Researcher: The target is 6,7-dimethyl-8-ribityllumazine synthase from Actinomycetes.

Target sequence: MSKEGLPEISVNGKGRKVAVIAAQWYGKVTDALTERASQTLEEAGAEVTVVRVPGTFELPVACARLADKFDAMIALGVVVRGGTPHFDYVCEGATQGLIQVMVDTGKPIGFGVLTCNTEQEAIDRSGLPGSAEDKGREAAEAVLATLEAIESV

Starting minibinder: DEEVYEEVKAIAEEVAEDYVEYKETGDKEEFKEIMEEAFEDLLDKYENPEYEQYVNEKDKSAAIYIEFKDGSYLVYFMGDYVRLNGKVIVERV

Here is the predicted structure of the unmutated complex.
């Protein structure tokens, strides 16, 4: 979202408790996503707790079990396409599971699950220096903006 | 591993001083060499784990990713902070 020459999005996390739940699989990318989301939340004034789970498939249950303790959550993971339909099932399962948690709890979950054809595509979206996109920051900004919108009414 | 964490942290704190100069000069290749030299002995000590550097001259951000057998470490240099695995270890550089 924030890019050179564009207005930066201003978000306010003051008084918010946000859990960043990140898969361990593809650690280079998921560590970067975690770093970018956490730094973004902390700059906005939010209280951040980081939780690591084995993989993307574990994100929904972690979010479900943590929802009562936090105002919002960020789900971070990477799924890279292989030679079987396993990729499609993991991506769809994680996405649908996260949606169900949001509906069941009424709490926003920032969606930072990268579904890519190659590892390089994930690196390009990771927020590592030089990457084309910064999906960890984007997920954090979106969740704080969503909380603000919901609570303004 | 707490011992590995403290070793990475100490080296990153030393590199933070050079990061201040890199932000002013903008010499990407010089800073990459500084980071590599700073971590060389640590990498040898732990049997040369996976080590990767990332440097963006546009915003002066930099990062080092190291994957040891018992865990990974990401040192991220951006703006006024140095962070290690999501925690600020140097403020106001």
């Amino acid at each position: 979202m924030s890019k050179e020459g564009l207005p930066e999005i201003s978000v306010n996390g003051k008084g918010r408790k946000v859990a960043v739940i990140a898969a361990q699989w593809y650690g280079k990318v998921t560590d970067a996503l975690t770093e970018r989301a956490s730094q973004t939340l902390e700059e906005a004034g939010a209280e951040v707790t980081v939780v690591r789970v084995p993989g993307t498939f574990e994100l929904p249950v972690a979010c479900a079990r943590l929802a009562d303790k936090f105002d919002a959550m960020i789900a971070l993971g990477v799924v890279v396409r292989g030679g079987t339909p396993h990729f499609d099932y993991v991506c769809e399962g994680a996405t649908q599971g996260l949606i169900q948690v949001m509906v069941d709890t009424g709490k926003p979950i920032g969606f930072g699950v990268l579904t890519c054809n190659t590892e390089q595509e994930a690196i390009d979206r990771s927020g590592l220096p030089g990457s084309a996109e910064d999906k960890g920051r984007e997920a954090a900004e979106a969740v704080l903006a969503t909380l603000e919108a919901i609570e303004s009414v | 591993d707490e011992e590995v964490y403290e070793e990475v942290k100490a080296i990153a704190e030393e590199v933070a001083e050079d990061y201040v100069e890199y932000k002013e000069t903008g010499d990407k290749e010089e800073f990459k060499e500084i980071m590599e030299e700073a971590f060389e002995d640590l990498l040898d000590k732990y049997e040369n784990p996976e080590y990767e550097q990332y440097v963006n001259e546009k915003d002066k951000s930099a990062a080092i990713y190291i994957e040891f057998k018992d865990g990974s470490y990401l040192v991220y240099f951006m703006g006024d902070y140095v962070r290690l695995n999501g925690k600020v270890i140097v403020e106001r550089v």

Modeller: All structures and binding outcomes here are computed predictions, not laboratory measurements.

Researcher: True or false: the binder mutant E52F, Y54F, A62L, L74Y binds about as well as our reference, the starting design?

Modeller: False; predicted binding is far worse. F52 cannot keep the glutamate's salt bridge to target K28, and Y74 may crowd the spot where leucine rests on target D31, A32 and E35. The mutant has no reliable pose, so both explanations are inferences.

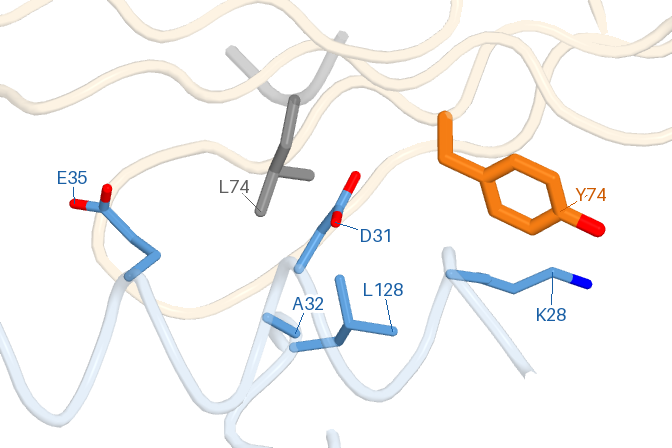
L74Y overlaid on the reference pose, with the old side chain gray, the new one orange and target K28, D31, A32, E35 and L128 blue. Only one of the repeated predictions is pictured each time, with dashes for its possible hydrogen bonds; the description keeps to bonds found in a majority of the models.

Researcher: Which binds more strongly, Y65D with L74K or the reference?

Modeller: The reference is predicted to, by far. Its Y65 and L74 cover the target helix around D31. Charges there probably cost nonpolar packing, and D65 may repel target D31, though the mutant cannot be placed with confidence.

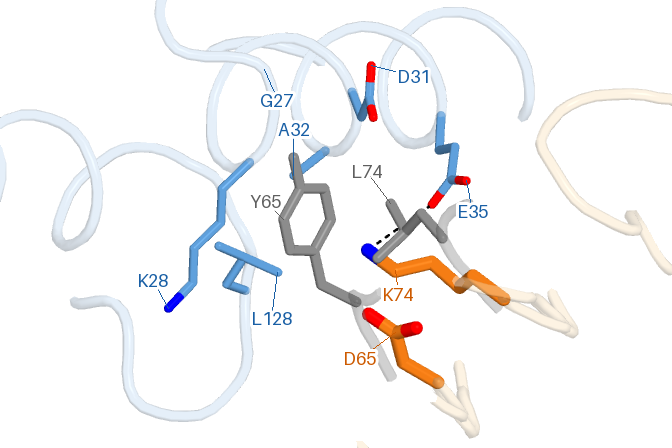
L74K and Y65D beside target G27, K28, D31, A32 and E35.

Researcher: What is the expected outcome of Y54F with M78E?

Modeller: Probably improved binding, so this becomes the reference. On the binder's first strand, F54 still meets target L128 and P129 and adds K28. On the third, E78 forms a salt bridge with target R36, which methionine only leaned against. Both suit their surroundings, but neither can be credited alone.

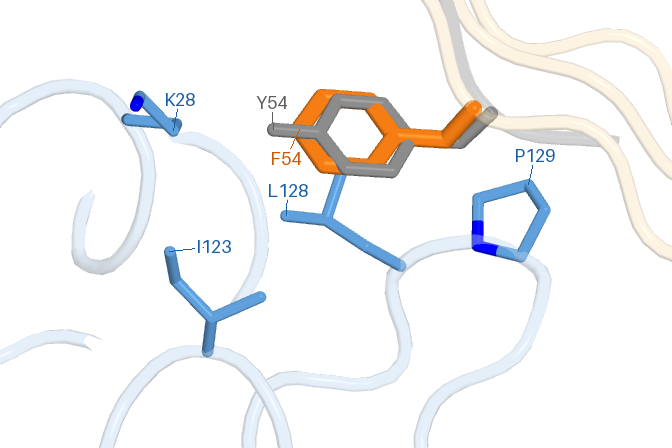
Y54F among target K28, I123, L128 and P129.

Researcher: Are S61K and Y73K likely to reinforce the interaction?

Modeller: No, it is predicted to be badly undermined, with no dependable pose. Lysine may fit poorly where S61 meets target P129. Y73 only grazes target D31, but its ring may support the binder's own fold.

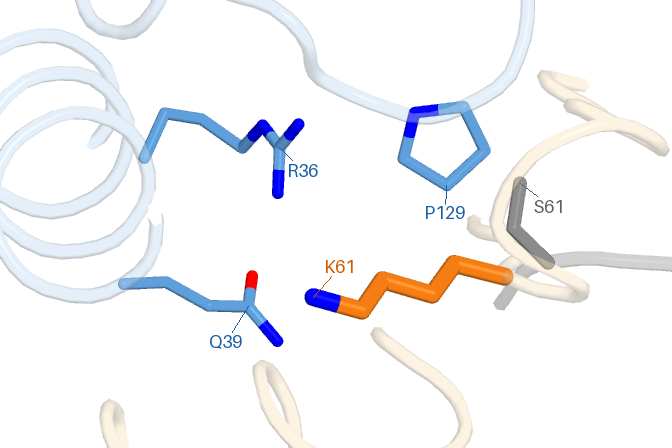
S61K with target R36, Q39 and P129.

Researcher: Summarise the consequence of E50Y, N56K, S61V and A63T.

Modeller: Greatly reduced predicted binding, and no clear placement. Binder N56, S61 and A63 surround target P129, and longer or branched side chains may spoil that fit. E50Y also removes a charge paired with target K28, so the cause is unresolved.

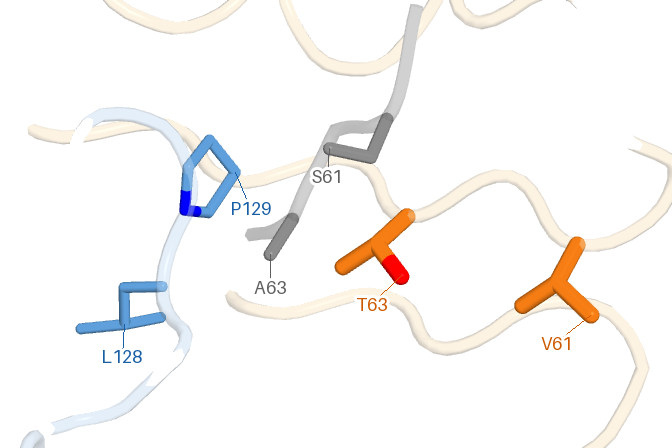
A63T and S61V near target L128 and P129.

Researcher: Is F54L with S72H likely to strengthen binding?

Modeller: No, it is expected to weaken it sharply. L54 keeps target L128 and P129 but loses K28. H72 retains the hydrogen bond to target D31 and adds one to Q24, yet binder Y65 and L74 lose some packing on the helix. Extra hydrogen bonds apparently do not make up for a looser fit.

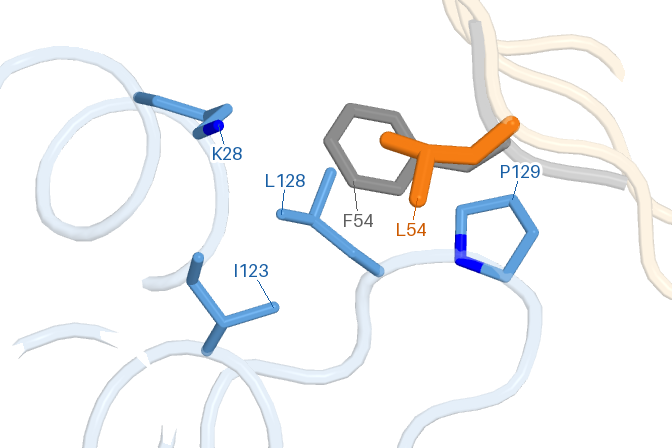
F54L with target K28, I123, L128 and P129.

Researcher: True or false: Y65W with E78H binds about as well as the reference?

Modeller: False; modelled binding is worse. W65 covers the same target residues, but its hydrogen bond goes to D31 instead of the K28 backbone. H78 merely brushes target R36, so the lost salt bridge is a plausible contributor.

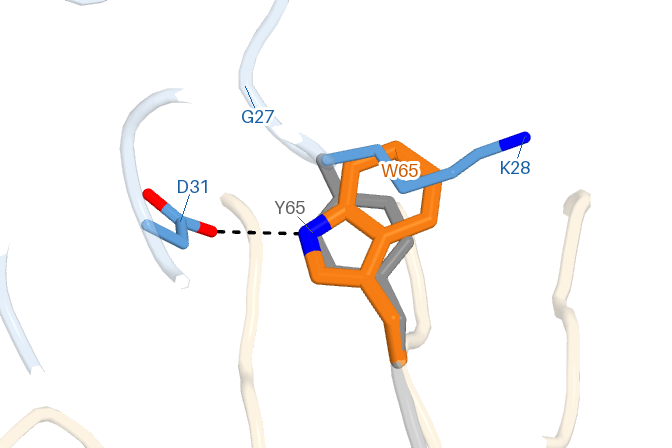
Y65W against target G27, K28 and D31.

Researcher: Rank the mutant S61I, A63Q, S72P, L74N against the reference.

Modeller: The reference is predicted to be far stronger; the mutant finds no convincing pose. P72 cannot keep serine's hydrogen bond to target D31 and may distort the binder's third strand. N74 makes a packing position polar, while I61 and Q63 may crowd target P129.

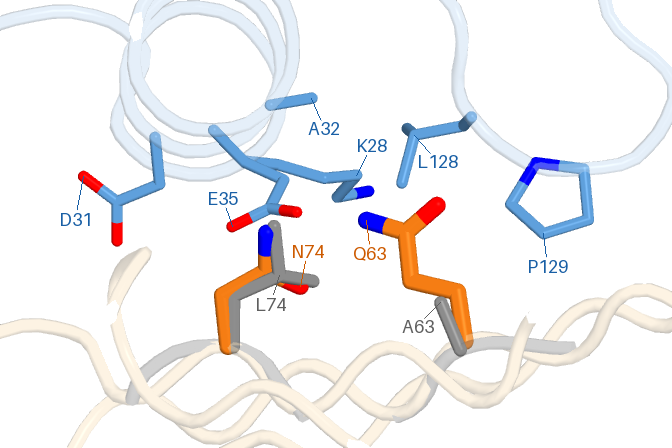
L74N and A63Q overlaid on the reference pose, near target D31, A32, E35 and P129.

Researcher: What should we expect from S61M, Y76R, R83L and G86H?

Modeller: Much diminished binding, by prediction. R76 gains a salt bridge to target E35, but gives up tyrosine's packing on R36 and P129 and brings a positive charge close to R36. L83 loses the salt bridges to target E35 and E42, and H86 loses glycine's backbone hydrogen bond to E35. M61 still meets target P129.

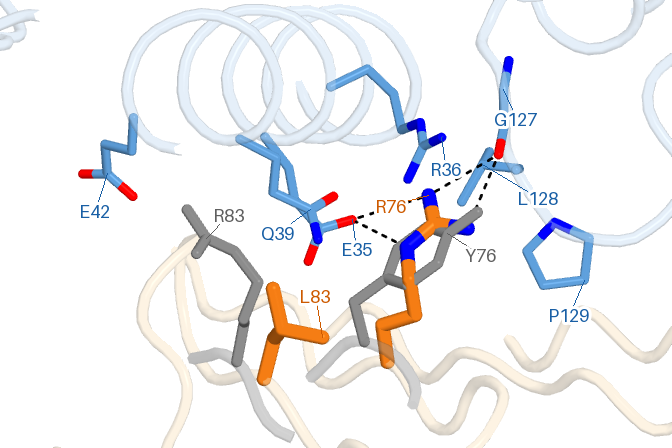
Y76R and R83L with target E35, R36, Q39, E42 and P129.

Researcher: Would E52D, S61T, Y65F and L74I reinforce the interaction?

Modeller: No, these conservative mutations are predicted to undermine it severely. D52 and T61 keep their contacts. F65, lacking the hydroxyl, loses the hydrogen bond to the target's K28 backbone, and I74, which branches nearer the backbone than leucine, no longer reaches target E35.

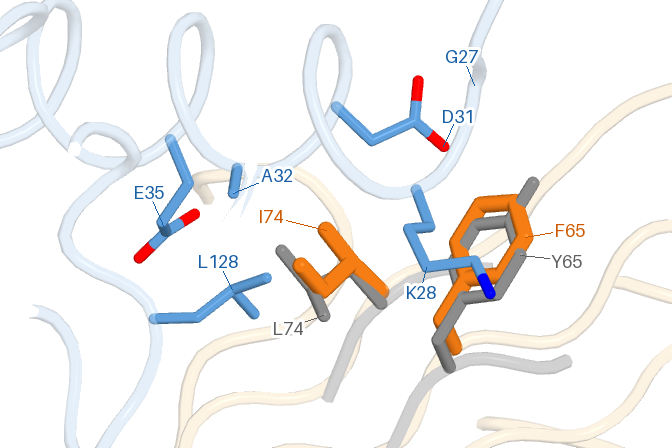
Y65F and L74I beside target K28, D31, A32 and E35.

Researcher: Sum up the effect of E50D, V55F, N56L and S61L.

Modeller: Strongly reduced computed binding. The shorter D50 loses the salt bridge to target K28. L56 and L61 still lie against the target's P129 loop, and F55 hardly reaches it, so the added nonpolar bulk appears to buy little. The contacts do not clearly explain so large a drop.

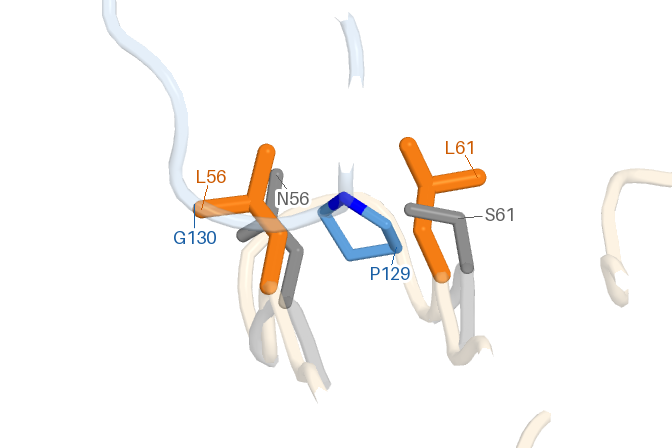
N56L and S61L at target P129 and G130.

Researcher: Are E52D and S61T by themselves likely to strengthen binding?

Modeller: No, the prediction is neutral, and the reference stays. D52 preserves the salt bridge to target K28, and T61 the contact with target P129. That points to Y65F, L74I or both as the source of the loss when all four were combined.

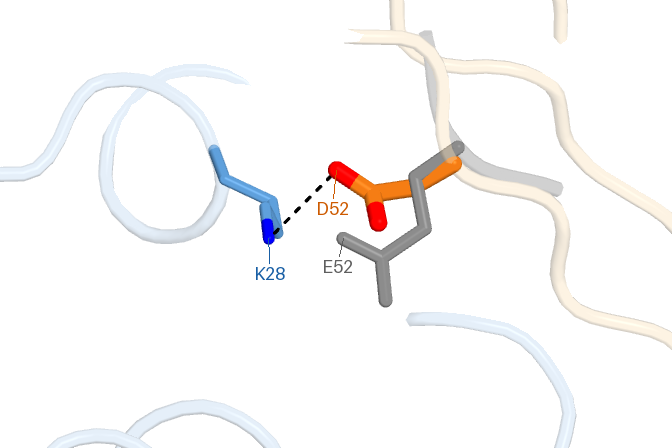
E52D beside target K28.

Researcher: True or false: the mutant E52V, V55F, Y65W, R83I roughly matches the reference?

Modeller: False; predicted binding is far weaker. V52 loses the salt bridge to target K28, and I83 those to target E35 and E42. Binder F54 also slips off K28. W65 hydrogen-bonds to target G27 and D31, which seemingly cannot offset the missing charge pairs.

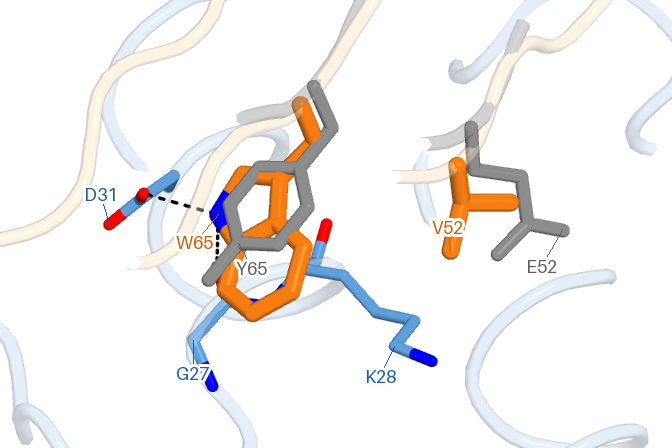
Y65W and E52V with target G27, K28 and D31.

Researcher: How does E52R with A63S rank against the reference?

Modeller: Far below it in predicted binding, with no trustworthy pose. R52 puts a positive charge where glutamate pairs with target K28, so repulsion is likely. S63 adds a hydroxyl where alanine meets the nonpolar ring of target P129, which may also hurt.

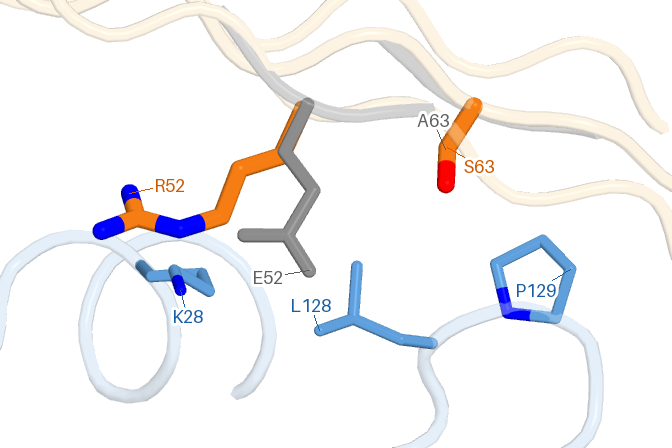
E52R and A63S overlaid on the reference pose, with target K28, L128 and P129.

Researcher: What outcome is expected for L74F with E78D?

Modeller: Heavily diminished binding is predicted. F74 keeps leucine's contacts and adds target L128, but binder Y76 loses its packing on target R36 and its hydrogen bond to the G127 backbone. The shorter D78 no longer bridges to R36, suggesting that reach matters as well as charge.

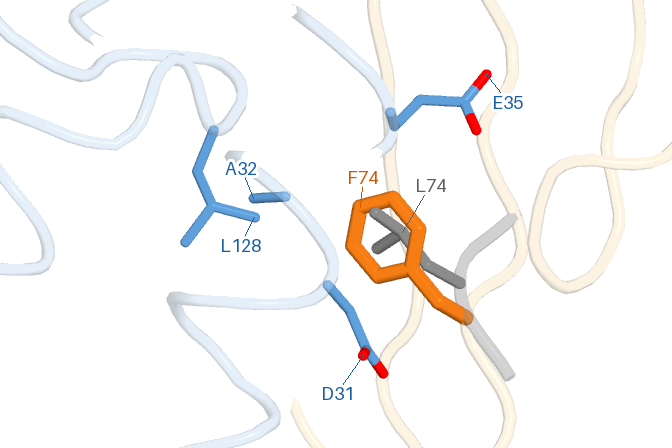
L74F among target D31, A32, E35 and L128.

Researcher: Is the interaction likely to be reinforced by E24K, L43A, E78P and V88A?

Modeller: No, it is modelled as much weaker. P78 removes the salt bridge to target R36, and proline suits a strand poorly. The pose shifts, and binder E50, E52 and F54 lose contacts with target K28. The other mutations lie off the interface, though L43A and V88A could loosen the binder's fold.

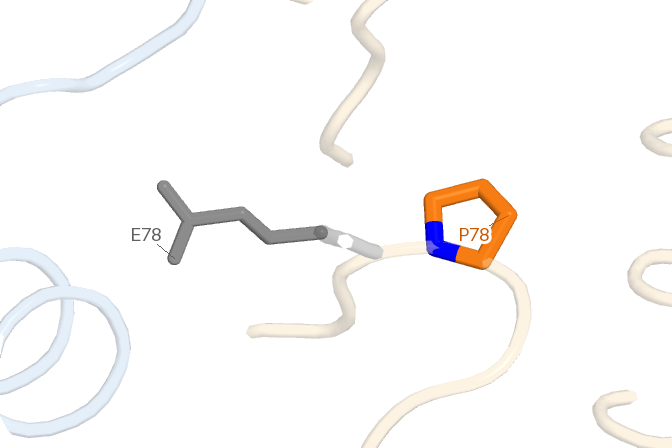
E78P, with the reference binder overlaid on the mutant's pose.

Researcher: Summarise what V55M with L74H does.

Modeller: Predicted binding falls steeply. M55 stays at the fringe, while H74 keeps target D31 but loses A32 and E35. Binder R83 also loses its salt bridge to target E42. A polar ring seems a poor substitute for leucine at the centre of the interface.

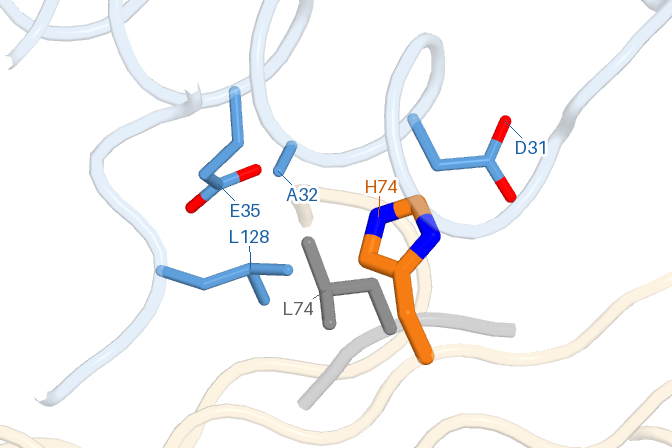
L74H with target D31, A32, E35 and L128.

Researcher: Are E24K, Y51M, V55A and S61T likely to strengthen binding?

Modeller: Yes, predicted binding improves, and this becomes the reference. T61 sits against target P129 as serine does, and A55 only skims it. Binder K24 and M51 make no lasting target contact, and binder E50 loses its salt bridge to target K28. The contacts do not explain the gain.

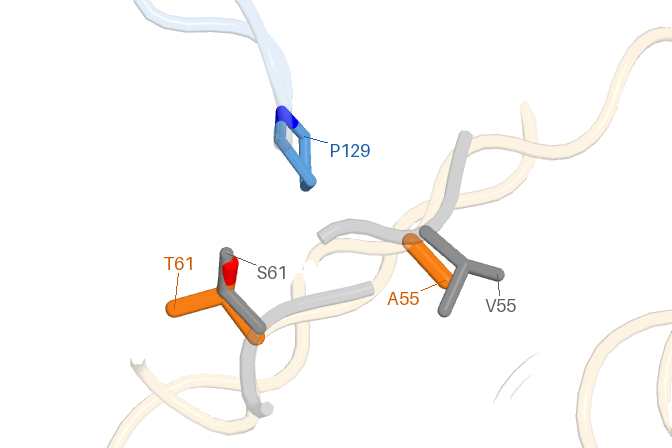
S61T and V55A near target P129.

Researcher: Which design is best overall?

Modeller: That one, which carries E24K, Y51M, Y54F, V55A, S61T and M78E. It has a confidently modelled interface and is predicted to bind better than the start.

Final sequence: DEEVYEEVKAIAEEVAEDYVEYKKTGDKEEFKEIMEEAFEDLLDKYENPEMEQFANEKDKTAAIYIEFKDGSYLVYFEGDYVRLNGKVIVERV

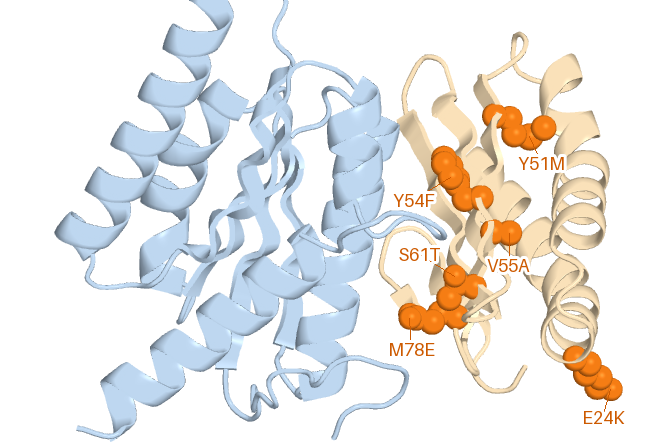
The final complex, with the target pale blue, the binder pale orange and side chains that differ from the start as orange spheres.

Researcher: What does this target want from a binder?

Modeller: The predictions favor a sheet lying across the target's G27 to E42 helix and P129 loop. At its centre they favor binder L74 between Y65 and Y76, tyrosines that both pack and hydrogen-bond to the target backbone. Binder F54 spans target K28, L128 and P129, while compact N56, A63 and serine or threonine at 61 fit around that proline. Binder S72 and the G86 backbone add hydrogen bonds to target D31 and E35.

Around this centre they favor complementary charges: an acid at 52 for target K28, glutamate at 78 for target R36, and arginine at 83 for target E35 and E42. The salt bridge from binder E50 appears dispensable.

They disfavor replacing L74 or Y65, even conservatively, breaking those three charge pairings, adding bulk around target P129, and putting proline in the third strand. Since every mutant combines mutations, these preferences for individual positions remain inferences.